# Fitting a minibinder to methylmalonyl-CoA epimerase

A protein surface that mixes opposite charges with exposed backbone poses an awkward problem. Every polar group a binder covers loses water and needs a replacement partner, yet a charge that suits one neighbor may repel the next. This site on bacterial methylmalonyl-CoA epimerase combined a helix bearing both acidic and basic side chains with nearby loops and strands.

Target sequence: MRLHHVGLVVKDVEKVARSLEDFLGLTYISGPTEDPIQRVRAIFLELGWGKGLSLELLEPTSEDSPVVKFQRRGGGIHHLCFEVEDIEGEIERLRERGVQLVKEPVPAVGFGGRRIAFLFPVKGFLVELVEKKAPGR

Starting binder, 86 residues: MDRELLRRFLDALREVLGAEIVEENGSYVVRVGERTVVFTPEDMEEALFMFRQFLERTAGYSEAKRRKKARAFLRVVVNRQEAENQ

In silico complex, binder last:
Amino acid sequence: MRLHHVGLVVKDVEKVARSLEDFLGLTYISGPTEDPIQRVRAIFLELGWGKGLSLELLEPTSEDSPVVKFQRRGGGIHHLCFEVEDIEGEIERLRERGVQLVKEPVPAVGFGGRRIAFLFPVKGFLVELVEKKAPGR
Amino acid sequence: MDRELLRRFLDALREVLGAEIVEENGSYVVRVGERTVVFTPEDMEEALFMFRQFLERTAGYSEAKRRKKARAFLRVVVNRQEAENQ
């Protein structure tokens, strides 16, 4: 399990991304990309050091988006995402230990259709899992 | 695969990073300095998706700003592909 990205909810992903590129020298990776399942728009920036860690800037695309309430409260750091070898196996292991699963694995447009899941391993901390890209299939 | 976008991407790798590129059975073998990375057709489709977004996002930049951003962006693409090849 490896830290993949930090999710940051903002009001305007384009404006914040350009500011972080200018102020912190972060490198643009991808976006804006809309995910109709998650109902968000996201831009990814590289967090430096070449280890594949990124910052996901996100905003809701509709009033029923799961991040609308968080954005209205001021936004900010929303979740940590970890890349896992076996998303279903990790979920089963964590569920057996009483970790609350928020949503079953679903494809994410921002990760080329790799599946993501959300859970609360610790009260008040939202964690995302993303499955590792499958080799050759 | 968008052949014009592919040509522009490969040209950018050559011109901005000094890459040497050979096509082998539909894959692209990219050498940058002492590093060699391989883009399968699937990898290339993903890289082209990112590259199209980069071009759209930077369309209004000055040439100097766009060149600086392109170097950083292409380095990220190669670095991430190298990690994928492991």
């Amino acid at each position: 399990m490896r830290l993949h990205h930090v999710g940051l909810v903002v009001k305007d992903v384009e404006k914040v991304a350009r500011s972080l590129e200018d102020f912190l020298g972060l490198t643009y990776i991808s976006g804006p990309t809309e995910d109709p399942i998650q109902r968000v728009r996201a831009i990814f920036l590289e967090l430096g050091w070449g280890k594949g860690l990124s910052l996901e800037l996100l905003e809701p695309t509709s009033e029923d988006s799961p991040v609308v309430k968080f954005q209205r409260r001021g936004g900010g750091i929303h979740h940590l995402c970890f890349e896992v070898e076996d998303i279903e196996g990790e979920i089963e292991r964590l569920r057996e230990r009483g970790v609350q699963l928020v949503k079953e694995p679903v494809p994410a447009v921002g990760f080329g259709g790799r599946r993501i899941a959300f859970l609360f391993p610790v009260k008040g901390f939202l964690v995302e899992l993303v499955e590792k890209k499958a080799p050759g299939r | 695969m968008d052949r014009e976008l592919l040509r522009r991407f490969l040209d950018a790798l050559r011109e901005v990073l000094g890459a040497e590129i050979v096509e082998e059975n539909g894959s692209y073998v990219v050498r940058v300095g002492e590093r060699t990375v391989v883009f399968t057709p699937e990898d290339m489709e993903e890289a082209l998706f990112m590259f199209r977004q980069f071009l759209e996002r930077t369309a209004g930049y000055s040439e100097a700003k766009r060149r600086k951003k392109a170097r950083a962006f292409l380095r990220v693409v190669v670095n991430r592909q190298e990690a994928e090849n492991q």

The binder faced the site mainly with its second and third helices. All structures and changes in binding described here were computed, not measured.

## Round 1: Q53→F and V76→Y

This pair left predicted binding about the same. On helix 2, Q53 had hydrogen-bonded to the target's G31 backbone, whereas phenylalanine lay against target Y28, S30 and G31. On helix 3, Y76 kept valine's contact with target E46 but traded T27 for I29, G52 and S54. The binder shifted, and its F54 and Y61 lost their contacts, perhaps offsetting the gains. Neither mutation was kept.

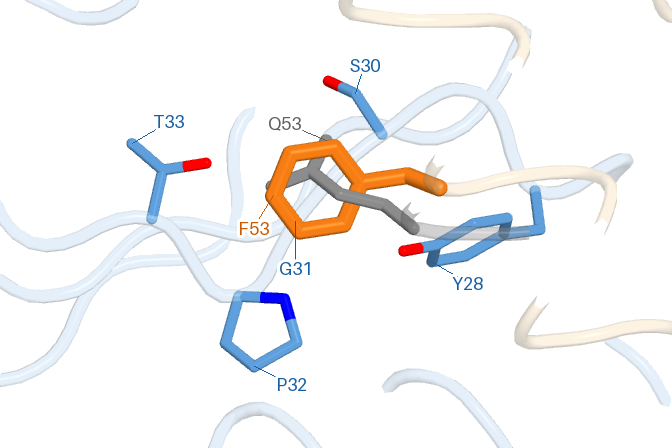
Q53→F near target Y28 and S30 to T33, with the old side chain gray, the new one orange and target residues blue. These views use one predicted model apiece and draw its polar contacts as dashes; some don't hold up in repeat predictions, and the text doesn't count them.

## Round 2: A72→S

Predicted binding was essentially unchanged. Both small side chains rested against target T27 from helix 3, and serine's hydroxyl found no new partner. Alanine stayed.

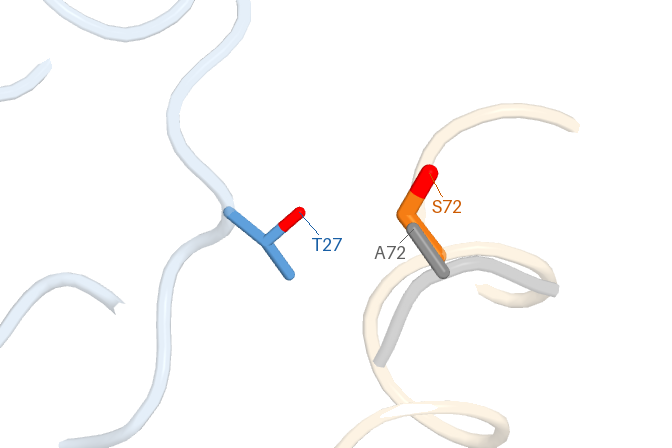
A72→S beside target T27.

## Round 3: E46→D and R57→K

Together these were predicted to impair binding. On helix 2, the binder's E46 had formed a salt bridge with target K133, and R57 had bridged to target E14 and E21. Both charges survived, but aspartate is shorter and lysine lacks arginine's broad hydrogen-bonding tip. The variant could not be placed reliably, so these explanations remained tentative. The pair was dropped.

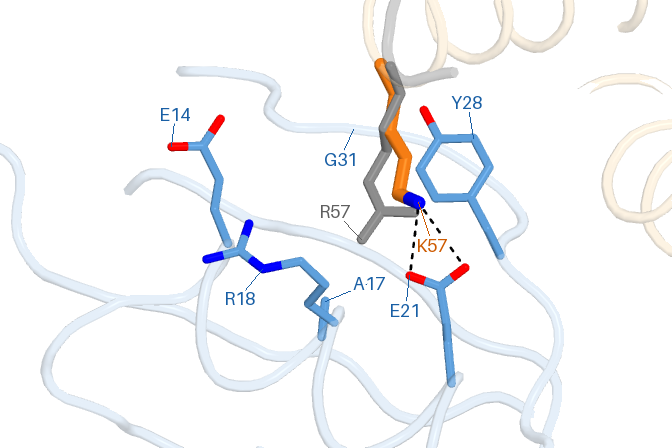
R57→K near target E14, A17, R18, E21, Y28 and G31.

## Round 4: F49→Y and Q53→R

The result was a poorer predicted binder. F49, on helix 2, had made no lasting contact with the target, while arginine replaced the neutral amide that bonded to the target's G31 backbone. With the binding arrangement uncertain, neither mutation could be singled out, and the starting design stood.

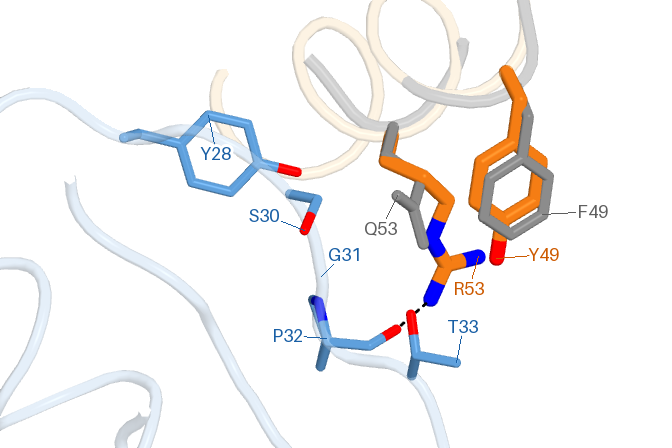
Q53→R and F49→Y with target Y28, S30, G31, P32 and T33.

## Round 5: R57→Y and K65→R

These mutations were predicted to improve binding. R57 had paired with target E14 and E21, but also held its positive charge near target R18. Tyrosine lay against R18, E21 and Y28, hydrogen-bonded to E21 and made a backbone hydrogen bond with R18, plausibly relieving repulsion while keeping a polar partner.

On helix 3, K65 had only grazed target D22, whereas arginine formed a salt bridge with it. Either change could have helped, and both entered the best design so far.

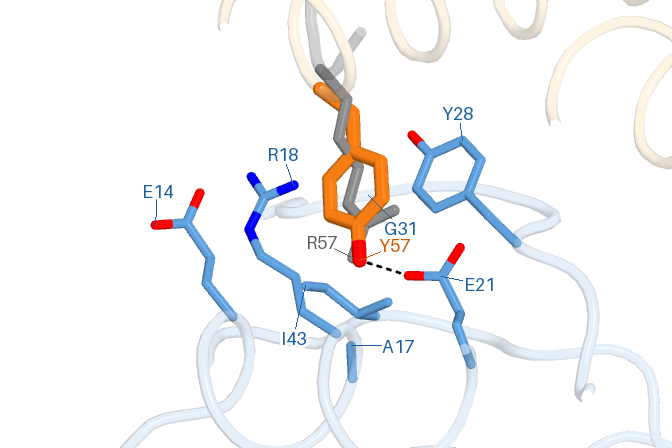
R57→Y among target E14, A17, R18, E21, Y28, G31 and I43.

## Round 6: Y61→Q

This single mutation brought a predicted loss. From the loop between helices 2 and 3, Y61 had hydrogen-bonded to target R18. Glutamine scarcely reached that residue, and the binder's Y57 lost its hold on R18 too. The long, rigid tyrosine may therefore have steadied the whole patch, and it was retained.

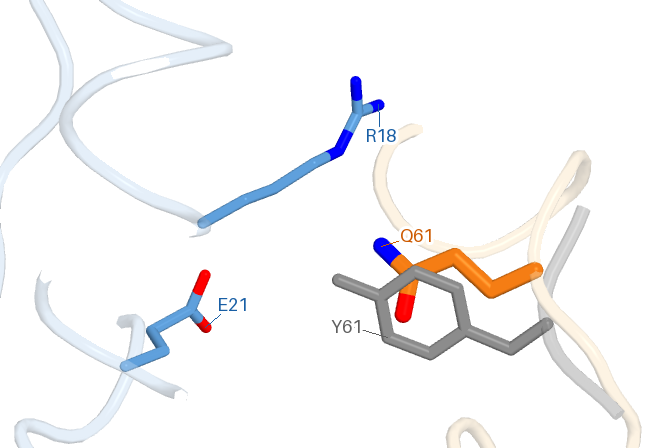
Y61→Q beside target R18 and E21.

## Round 7: Y61→D and R80→T

Predicted binding fell sharply. Y61 had bonded to target R18, and R80 on helix 3 had formed a salt bridge with target E46. Aspartate complements arginine's charge but is short, while threonine offers neither charge nor reach. Both links may have failed, though no dependable model of the complex emerged. Both mutations were discarded.

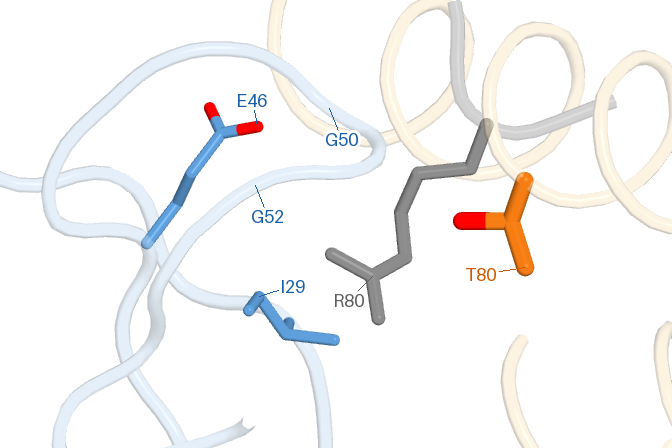
R80→T near target I29, E46, G50 and G52.

## Round 8: Q53→V and R80→K

A large predicted loss followed. In the best design so far, Q53 hydrogen-bonded to target T33 and the G31 backbone, which valine's side chain cannot do. Lysine kept the charge R80 had offered target E46, but not its forked geometry. The variant's placement was too uncertain to show which mattered, and neither was kept.

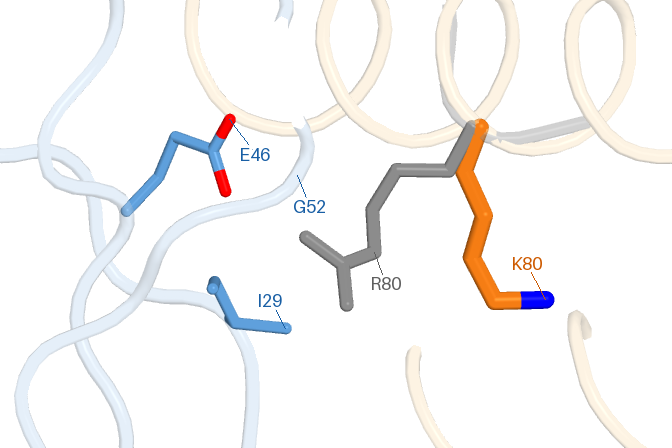
R80→K, with the variant overlaid on the earlier design's pose, near target I29, E46 and G52.

## Round 9: F73→W

Tryptophan gave a better predicted binder. On helix 3, F73 had leaned against target Y28. The larger ring kept that contact, extended to I29 and hydrogen-bonded to the I29 backbone, as an indole NH can and a phenyl ring cannot. The binder's M50 and Q53 also gained contact with target S30 and G31, respectively.

Made alone, this mutation earned the credit, probably by covering more surface while satisfying a backbone group. It joined the best design so far.

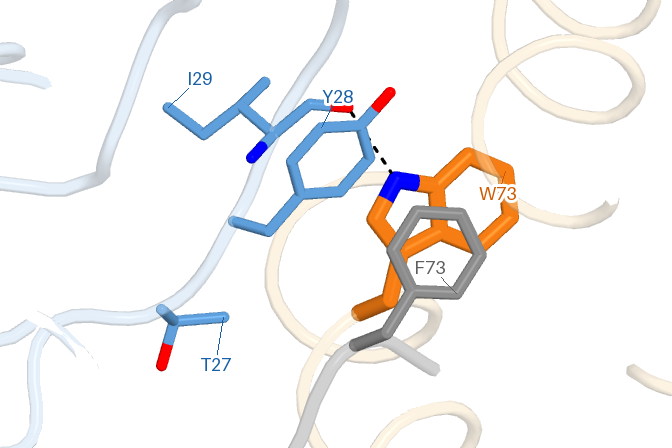
F73→W against target T27, Y28 and I29.

## Round 10: Y57→H and K69→H

The two histidines were predicted to impair binding severely. H57 kept tyrosine's contacts with target E21 and Y28 but lost R18. On helix 3, K69 had formed a salt bridge with E21, which the shorter, mostly neutral histidine merely touched.

Although binder Q53 gained a bond to the target's P32 backbone, Y61 lost its bond to R18, and binder D43 and E46 lost their bridges to target K133. The disruption apparently spread across the interface, and the pair was rejected.

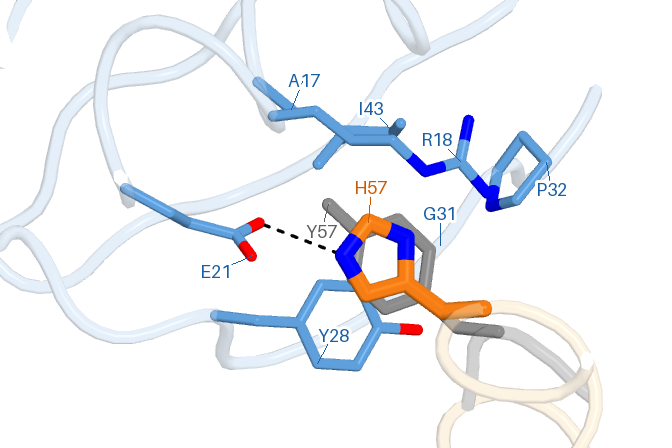
Y57→H among target A17, R18, E21, Y28, G31, P32 and I43.

## Round 11: M50→K and A83→L

This pair produced a large predicted gain. On helix 2, M50 had touched target I29 and S30, while lysine touched only S30. On helix 3, A83 had made no consistent contact, but leucine reached target K51, whose long hydrocarbon stem can accommodate a nonpolar neighbor. The binder's R80 also gained a hydrogen bond to the target's L53 backbone.

A closer fit along helix 3 was a plausible cause, though the mutations were not separated and the contacts revealed no benefit from K50. Both were carried forward.

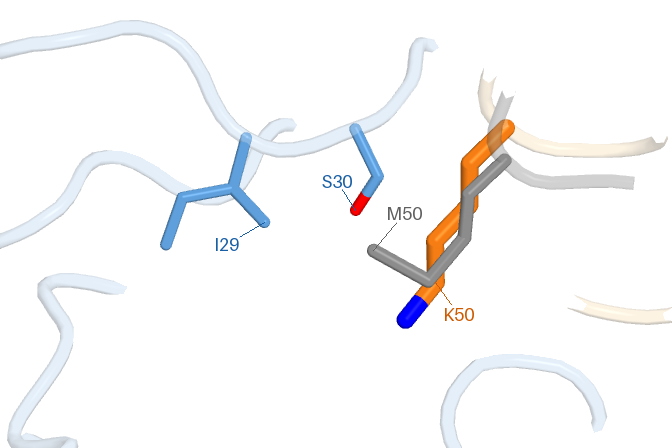
M50→K beside target I29 and S30.

## Round 12: E42→D and D43→E

Exchanging these helix 2 acids made little predicted difference. Position 42 still touched target R137, and position 43 still bridged to target K133. Those flexible partners could probably absorb small changes in length. The best design so far was unchanged.

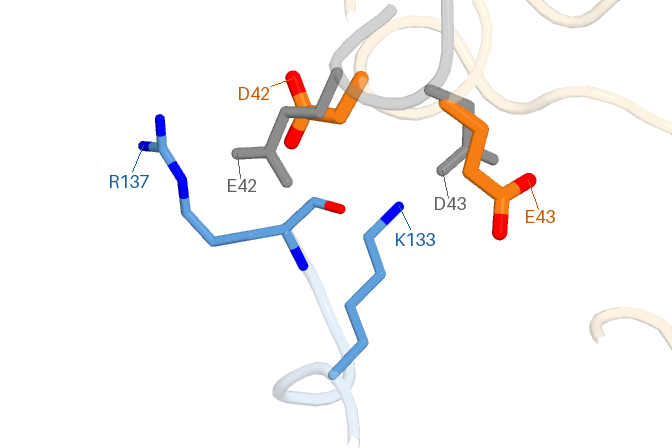
E42→D and D43→E with target K133 and R137.

## Round 13: K69→T and R80→Y

The outcome was a predicted loss. Threonine gave up K69's salt bridge to target E21 and found no stable replacement. Y80 lay against target I29 and G52, and binder V76 also reached I29, but arginine's bridge to target E46 and bonds to the G52 and L53 backbone vanished. The added packing seemingly could not repay the lost polar interactions, and neither mutation was adopted.

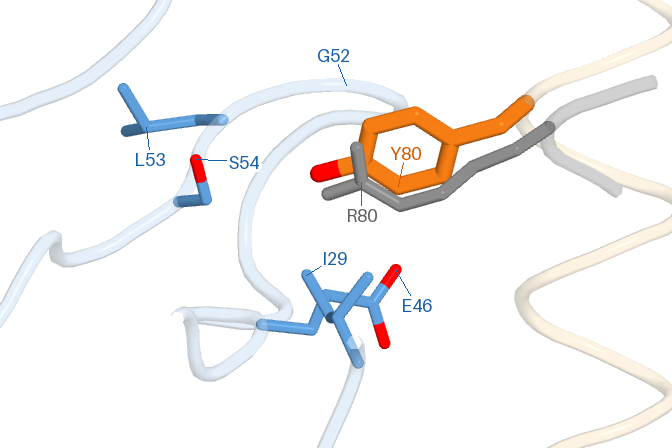
R80→Y among target I29, E46, G52, L53 and S54.

## Round 14: Y57→R and W73→F

Restoring these starting residues was predicted to impair binding. R57 regained a salt bridge with target E21 but again sat near the positive R18. F73 kept target Y28 while losing tryptophan's packing and backbone bond at I29. This agreed with round 9, though it did not isolate position 57. Y57 and W73 stayed.

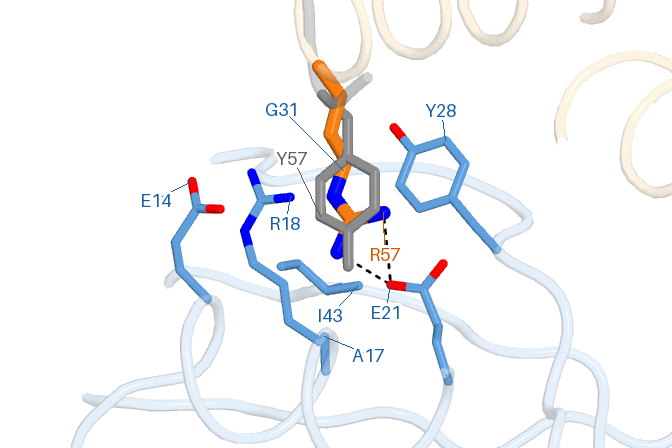
Y57→R among target E14, A17, R18, E21, Y28, G31 and I43.

## Round 15: K50→Q and F54→Y

These helix 2 mutations made a poorer predicted binder. Position 50 still touched target S30, and position 54 still touched target Y28, so local contacts did not explain the loss. Farther away, binder V76 and R80 gained contact with target I29, but R80 lost its salt bridge to E46, its packing against G52 and its bond to the L53 backbone. That rearrangement may have been the cost, and the pair was dropped.

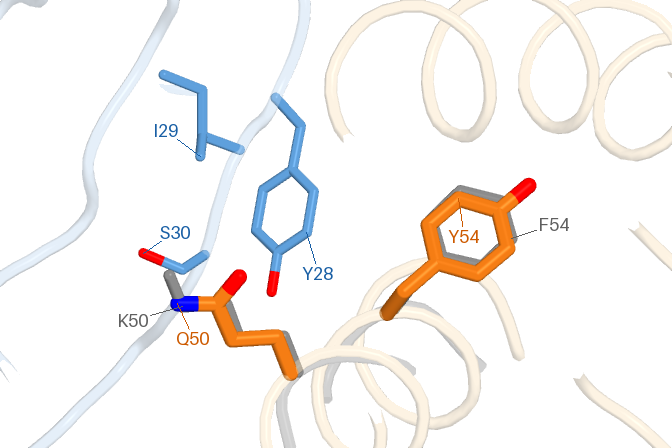
K50→Q and F54→Y beside target Y28, I29 and S30.

## Round 16: Y61→E and K69→T

Predicted binding suffered greatly. Y61 had hydrogen-bonded to both target R18 and E21, whereas glutamate formed a salt bridge with R18 alone. T69 again lost the bridge to E21, and the binder's R65 came close to the similarly charged R18. Losing both links to E21 may have outweighed the new ion pair. Neither mutation was kept.

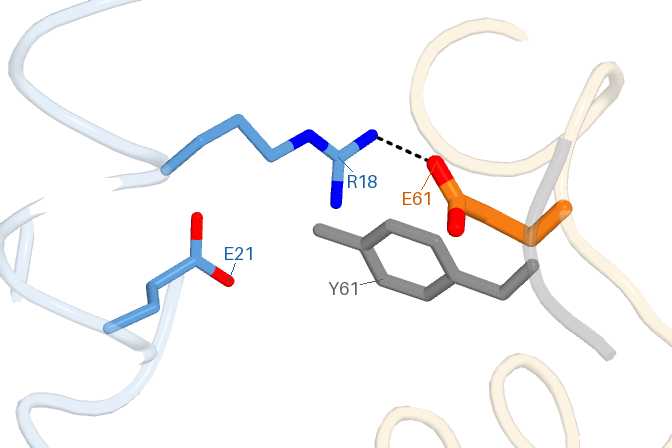
Y61→E beside target R18 and E21.

## What this target wants from a binder

The best design overall came from round 11. It carried M50→K, R57→Y, K65→R, F73→W and A83→L, and was a far better predicted binder than the start, with a confidently modelled interface.

Final sequence: MDRELLRRFLDALREVLGAEIVEENGSYVVRVGERTVVFTPEDMEEALFKFRQFLEYTAGYSEARRRKKARAWLRVVVNRQELENQ

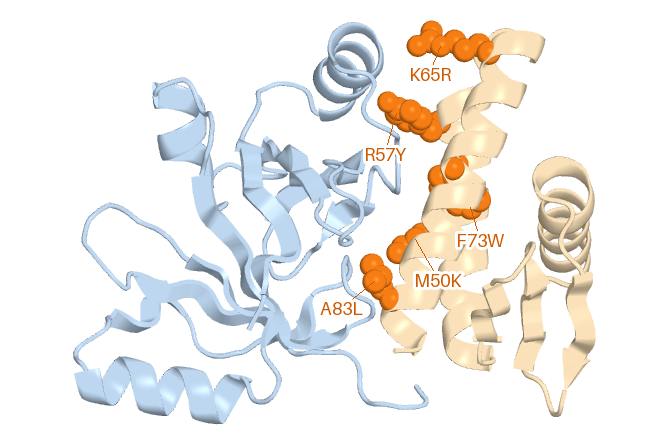
The final complex, with the target pale blue, the binder pale orange and side chains that differ from the start as orange spheres.

Against the target's charged helix, the predictions favor neutral tyrosines at binder positions 57 and 61, able to engage both R18 and E21, with long positive side chains at 65 and 69 reaching D22 and E21. Along the target's Y28 to T33 loop, they favor tryptophan at 73, phenylalanine at 54 and a hydrogen-bonding glutamine at 53. Single mutations supported W73 and Y61, while the other preferences rest on paired changes and modelled contacts.

Elsewhere, the favored arrangement has arginine at 80 linking target E46 to nearby backbone, leucine at 83 against target K51, lysine at 50 beside target S30, and acids at 43 and 46 facing target K133. Positions 42, 43 and 72 tolerated conservative changes.

The predictions argue against shortening Y61, removing the charge at 69, replacing R80 or placing a positive charge beside target R18. They favor side chains that both fit the surface and satisfy its polar groups, since matching charge alone did not ensure a predicted gain.